# Mutating a minibinder against a Paenibacillus aldolase

The target was 2-dehydro-3-deoxyphosphogluconate aldolase/(4S)-4-hydroxy-2-oxoglutarate aldolase from Paenibacillus.

Target sequence: MKLTEILLESRLVAIVRGISREEAVTAGQGMTNGGIRLMEVTLNTPNAHQIIADWRERHEGQAYIGAGTVLNVSMAKEAVAAGAQFLVSPNVDLSVIEYAVEHGIDIWPGAMTPTEIVAAYEAGARAVKLFPMASLGIPYLREIKAPLDHIPLLATGGATLENIAAYYAAGAAAVGLGSALLPKEALVSGDITQIAARAQAFVEAANR

Starting binder: SLSPKEQLQKAFWKVLIQADEGDDVSGEEERERRRDRERALERALKLLEENPNDELIQTIAEKLAEN

A model of the two together, with the target as the first chain:
Amino acid sequence: MKLTEILLESRLVAIVRGISREEAVTAGQGMTNGGIRLMEVTLNTPNAHQIIADWRERHEGQAYIGAGTVLNVSMAKEAVAAGAQFLVSPNVDLSVIEYAVEHGIDIWPGAMTPTEIVAAYEAGARAVKLFPMASLGIPYLREIKAPLDHIPLLATGGATLENIAAYYAAGAAAVGLGSALLPKEALVSGDITQIAARAQAFVEAANR
Amino acid sequence: SLSPKEQLQKAFWKVLIQADEGDDVSGEEERERRRDRERALERALKLLEENPNDELIQTIAEKLAEN
């Protein structure tokens, strides 16, 4: 899938959860200015579909827009209609993966165990989200990756500028970033420049 | 250039963006938004007749019809 190639090249996905539409405008502009190419809105975010559609218009040609927390096929269909170009789920639901694959839409299902990771990959996912990394830890990522070296992992949870290099060193193909990209004070004040600078720092760290 | 399905999807995004931009709009603005929704729905229904099993078109049509 095309966007999995972008994932492996850029090595970052921004994850936006639980912010307002107004804050999403600030977040999207800051992240794209800083070089983030893959941005997802979790579907439990208020007005998620409106945010997705707005980002598709504003950031066309600079970033690709996805939907996260896709729990079933109905949610997947609605997210795609709103403009989502890739899907992220917290779990391995074979019907959601099958829907995405049939429609040529990249999907990165969330998983914790070798069985789940292999099931998602064999169902057609080209990368698998290893989540939640804040609880699992870097040693777990290293150990899980050793027997599954052929499956790209999107390690998600707990990454900061200080520790992200360790995620890549342990074998993460890409890292999912949430609150570390989006200081609350910058969202509240509309500080696009602060967000852009932080996003750029992560992009530079990912290119090592 | 955009395909008819891509044109429909963009028309739908415009409707989505307008739906939550606040309620303090002029009567002329409100009529224009309603016409946009009606035109998008008409386009969706026509494409659905030509592509009755297309899930994207079906989803868009269903969402536009949910007034």

Nothing was measured at the bench; all structures and effects on binding were computed predictions.

## 1. L to Y at position 16

The first candidate changed L to Y at position 16, where the leucine in the binder's first helix rested against target A53 and A82. Carrying this mutation, the binder was predicted to attach about as firmly as the starting design, which remained the reference, meaning the best design so far and the basis for the next candidate. The binder had docked differently, however, with Y16 against target P132 and S135, so the tie was no evidence that a ring fitted the original site.

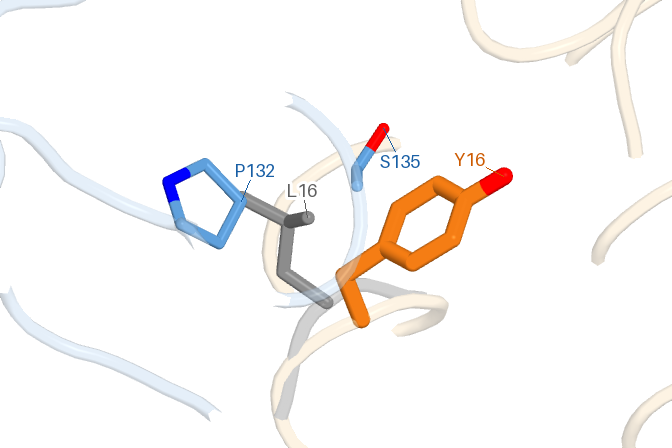
L to Y at position 16, with the old binder laid onto the new pose, the old side chain gray, the new one orange and target P132 and S135 blue. Dashes in these pictures mark polar contacts in a single prediction; a bond that most other predictions lack is treated as absent in the text.

## 2. F to I at position 12

Binder F12, a turn earlier, lay against target A81 and was mutated to I. The variant was expected to show weaker binding than the reference. No reliable docking emerged, perhaps because a short, branched side chain could not cover the alanine as a flat ring did.

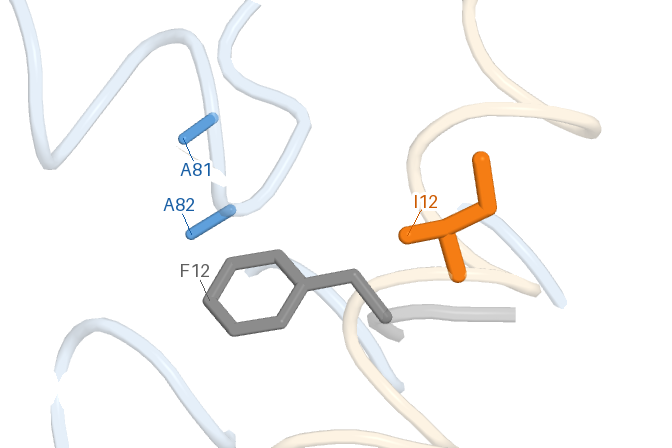
F to I at position 12, with the variant laid onto the earlier pose beside target A81 and A82.

## 3. L to F at position 56

In the binder's third helix, L to F at position 56 replaced a leucine touching target V80 and A81. This pushed predicted binding downward. The binder could not be placed with confidence, and the ring may have been too bulky for that spot.

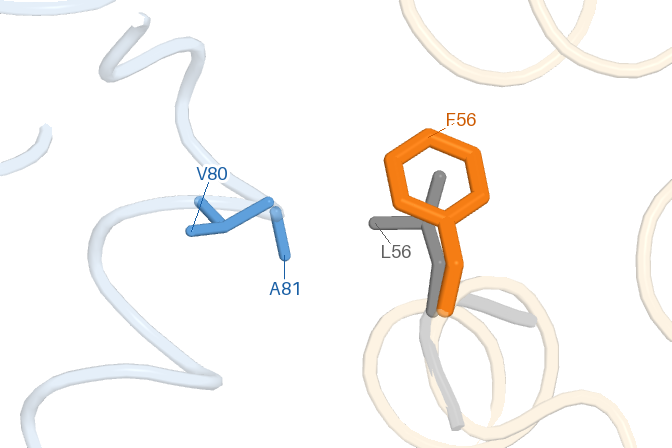
L to F at position 56, with target V80 and A81.

## 4. E to M at position 55

Next door, E to M at position 55 removed a carboxylate that formed a salt bridge with target K77 and a hydrogen bond with H103. With methionine, the binder was modelled as attaching about as firmly as the reference, which stayed in place. M55 lay against target K77 and Y99, so nonpolar contact may have made up for the lost polar bonds.

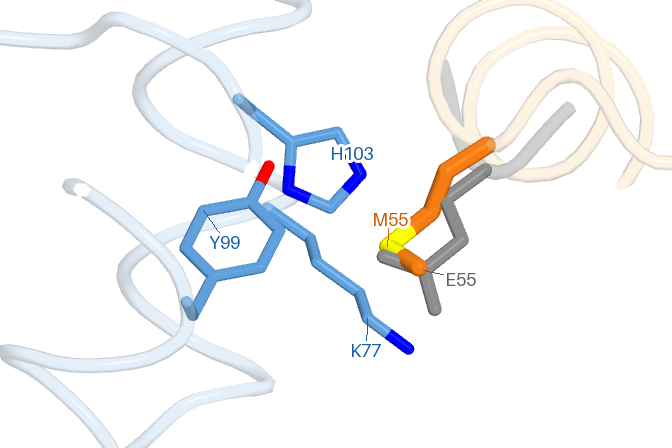
E to M at position 55, with target K77, Y99 and H103.

## 5. I to N at position 17

Binder I17, in the first helix, touched target A53, D54 and E57, while its backbone hydrogen-bonded to R21. The I to N variant was predicted to bind roughly on par with the reference and was not kept. N17 hydrogen-bonded to target R21 but gave up the isoleucine's packing, and binder T59 lost touch with target K77. That packing was apparently dispensable, or offset by the polar contact.

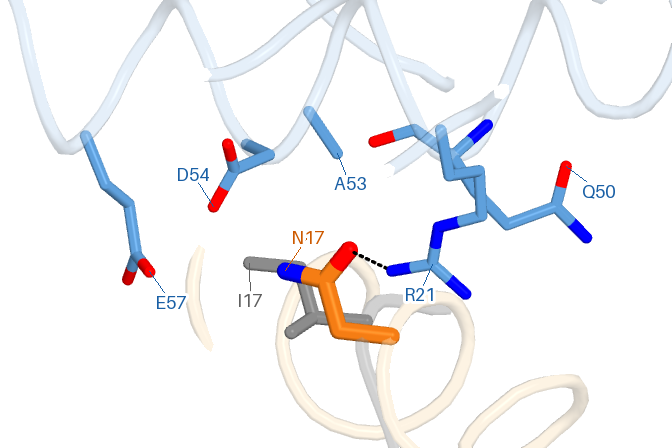
I to N at position 17, with target R21, Q50, A53, D54 and E57.

## 6. L to A at position 56

L to A at position 56 trimmed the side chain covering target V80 and A81 to a methyl group. Computed binding went down, and no dependable pose was found. Alanine was probably too short; taken with phenylalanine, it suggested a need for leucine's size and shape.

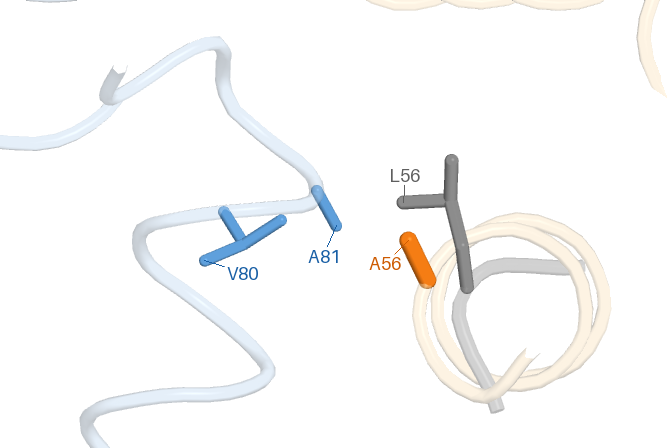
L to A at position 56, with target V80 and A81.

## 7. L to M at position 16

L to M at position 16 put an unbranched chain where leucine met target A53 and A82. With it, the binder was predicted to hold on less firmly than the reference. Its placement became uncertain, hinting that hydrophobicity alone was not enough here.

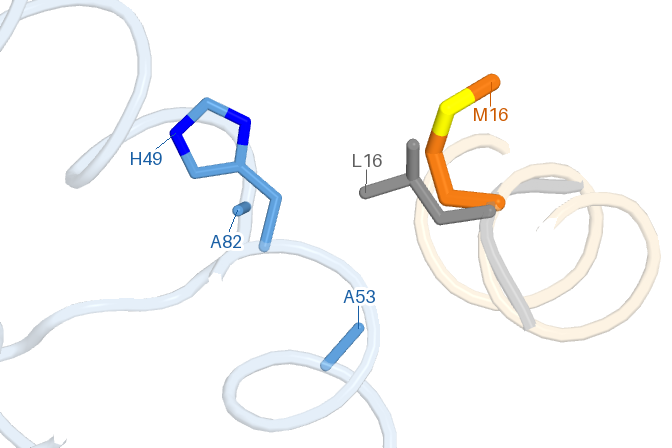
L to M at position 16, with the variant laid onto the earlier pose beside target H49, A53 and A82.

## 8. L to E at position 16

L to E at position 16 introduced a charge at the same contact with target A53 and A82. The variant was expected to bind about as well as the reference, which was retained. Once more the binder sat elsewhere: E16 touched target F131, P132 and A134, and hydrogen-bonded to the A134 and S135 backbone and the S135 side chain. That patch offered a carboxylate partners that the original alanines presumably could not.

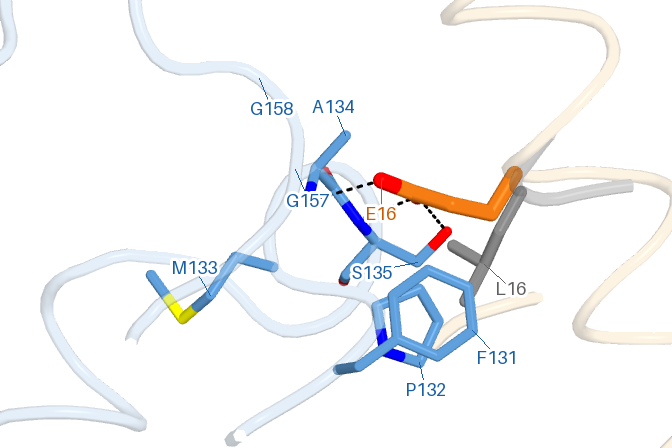
L to E at position 16, with the old binder laid onto the new pose near target F131, P132, A134 and S135.

## 9. D to S at position 20

Further along the first helix, D to S at position 20 replaced an aspartate that touched target R21 and Q50 and hydrogen-bonded to Q50. The mutation pushed predicted binding upward, and this candidate became the reference. S20 kept both neighbours but hydrogen-bonded to R21 instead. Although an acid might seem the natural partner for arginine, the small hydroxyl may have offered better geometry.

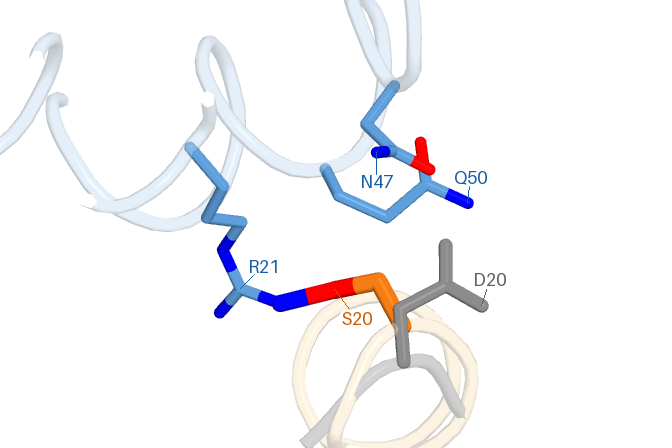
D to S at position 20, with target R21, N47 and Q50.

## 10. L to Q at position 16

In the new reference, binder L16 touched target H49 as well as A53 and A82. Carrying L to Q at this position, the binder was predicted to attach far less firmly. It had no convincing pose, possibly because burying an amide against alanines was costly. No replacement tried here had confidently preserved the original docking.

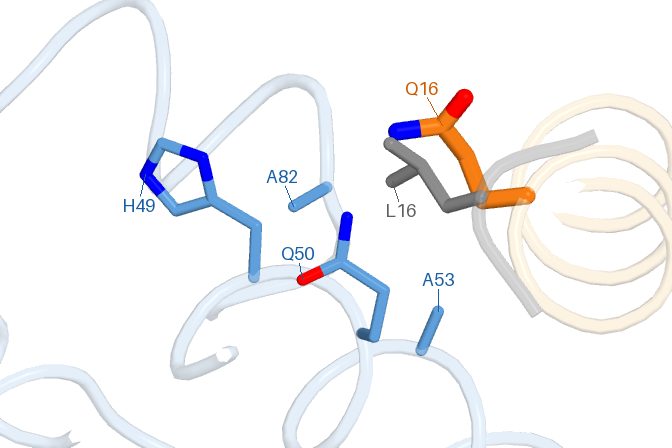
L to Q at position 16, with target H49, Q50, A53 and A82.

## 11. L to H at position 56

L to H at position 56 substituted a polar ring for the leucine against target V80 and A81. The variant was expected to show much weaker binding than the reference. The complex could not be modelled reliably, and histidine probably matched this nonpolar patch in neither shape nor polarity.

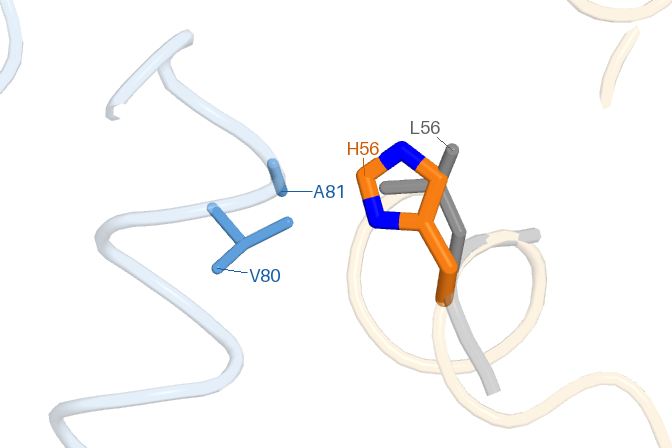
L to H at position 56, with the variant laid onto the earlier pose beside target V80 and A81.

## 12. E to D at position 55

E to D at position 55 shortened the acid that paired with target K77 and H103. This moved computed binding upward, and the mutation joined S20 in the reference. D55 kept the same packing, salt bridge and hydrogen bond, so the contacts did not explain the gain. A shorter chain might have had less freedom to lose on binding.

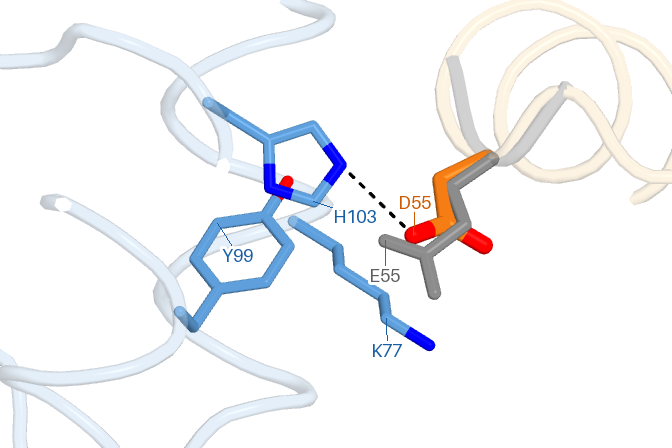
E to D at position 55, with target K77, Y99 and H103.

## 13. F to Y at position 12

F to Y at position 12 added a hydroxyl to the ring lying on target A81. With tyrosine, the binder was predicted to attach far more firmly, and it became the reference. Y12 itself still touched just A81. Elsewhere, binder L16 picked up target Q50, and two contacts seen in earlier designs returned: L16 against target H49, and a salt bridge from binder K63 to target E78. Both helices may have settled more snugly, although the hydroxyl's role was unclear.

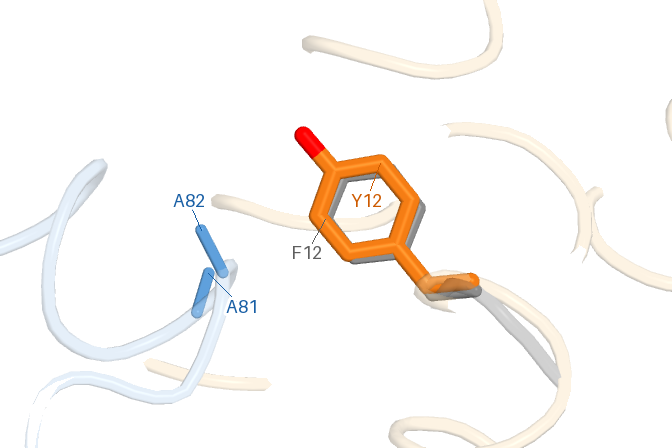
F to Y at position 12, with target A81 and A82.

## 14. I to E at position 17

I to E at position 17 replaced the isoleucine resting on target A53, D54 and E57. The variant was expected to bind more weakly than the reference. E17 sat close to the negative charges of D54 and E57, and binder L16 lost contact with target Q50. Since neutral asparagine had been tolerated, repulsion was the likely cause.

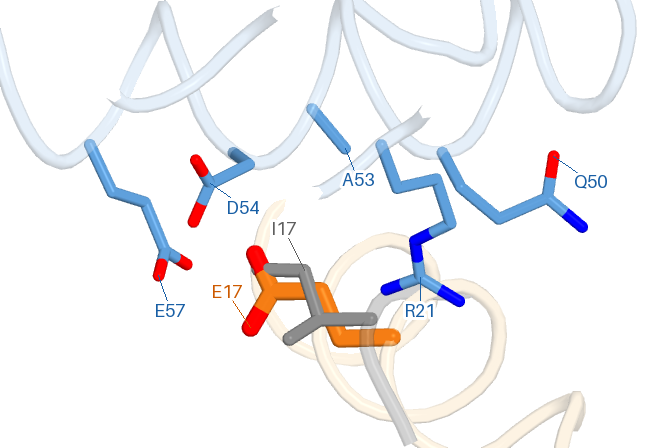
I to E at position 17, with target R21, Q50, A53, D54 and E57.

## 15. E to W at position 21

E to W at position 21 altered a residue in the binder's first helix that only grazed target R21. Predicted binding essentially did not move, and the reference stood. W21 found no lasting contact with the target, probably because it lay beyond the edge of the interface.

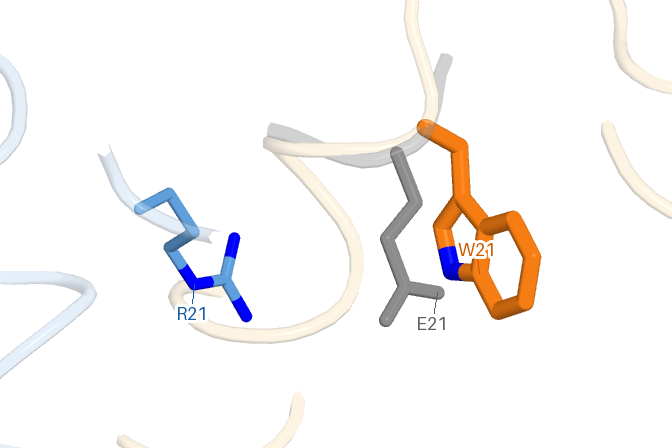
E to W at binder position 21, with target R21.

## The best design and what the target favored

The best design combined D to S at position 20, E to D at position 55 and F to Y at position 12. It was predicted to bind far better than the start, through a confidently modelled interface.

Final binder: SLSPKEQLQKAYWKVLIQASEGDDVSGEEERERRRDRERALERALKLLEENPNDDLIQTIAEKLAEN

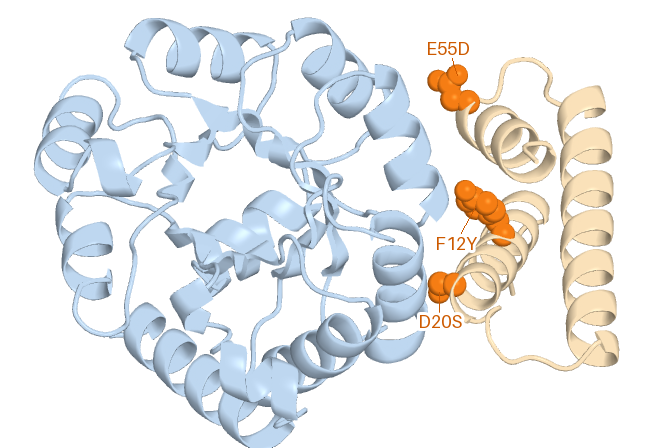
The whole final complex, with the target pale blue, the binder pale orange and the side chains that differ from the start as orange spheres.

The predictions favored a close nonpolar fit between the binder's first and third helices and the target's helical surface around A53, A81 and A82. That meant leucine at binder positions 16 and 56, and an aromatic ring, preferably tyrosine, at position 12. Binder W13 spread across target A53, R56, E57, A82 and G83 and, like binder Q9, hydrogen-bonded to the target backbone, while binder T59 touched target K77, E78 and A81. These three were never mutated, so their importance was inferred from contacts alone.

Around this core, the predictions favored serine at position 20 facing target R21, aspartate at position 55 facing target K77 and H103, and a pose that let binder K63 pair with target E78. They argued against replacing either core leucine, removing the ring at position 12, or placing an acid at position 17 beside target D54 and E57.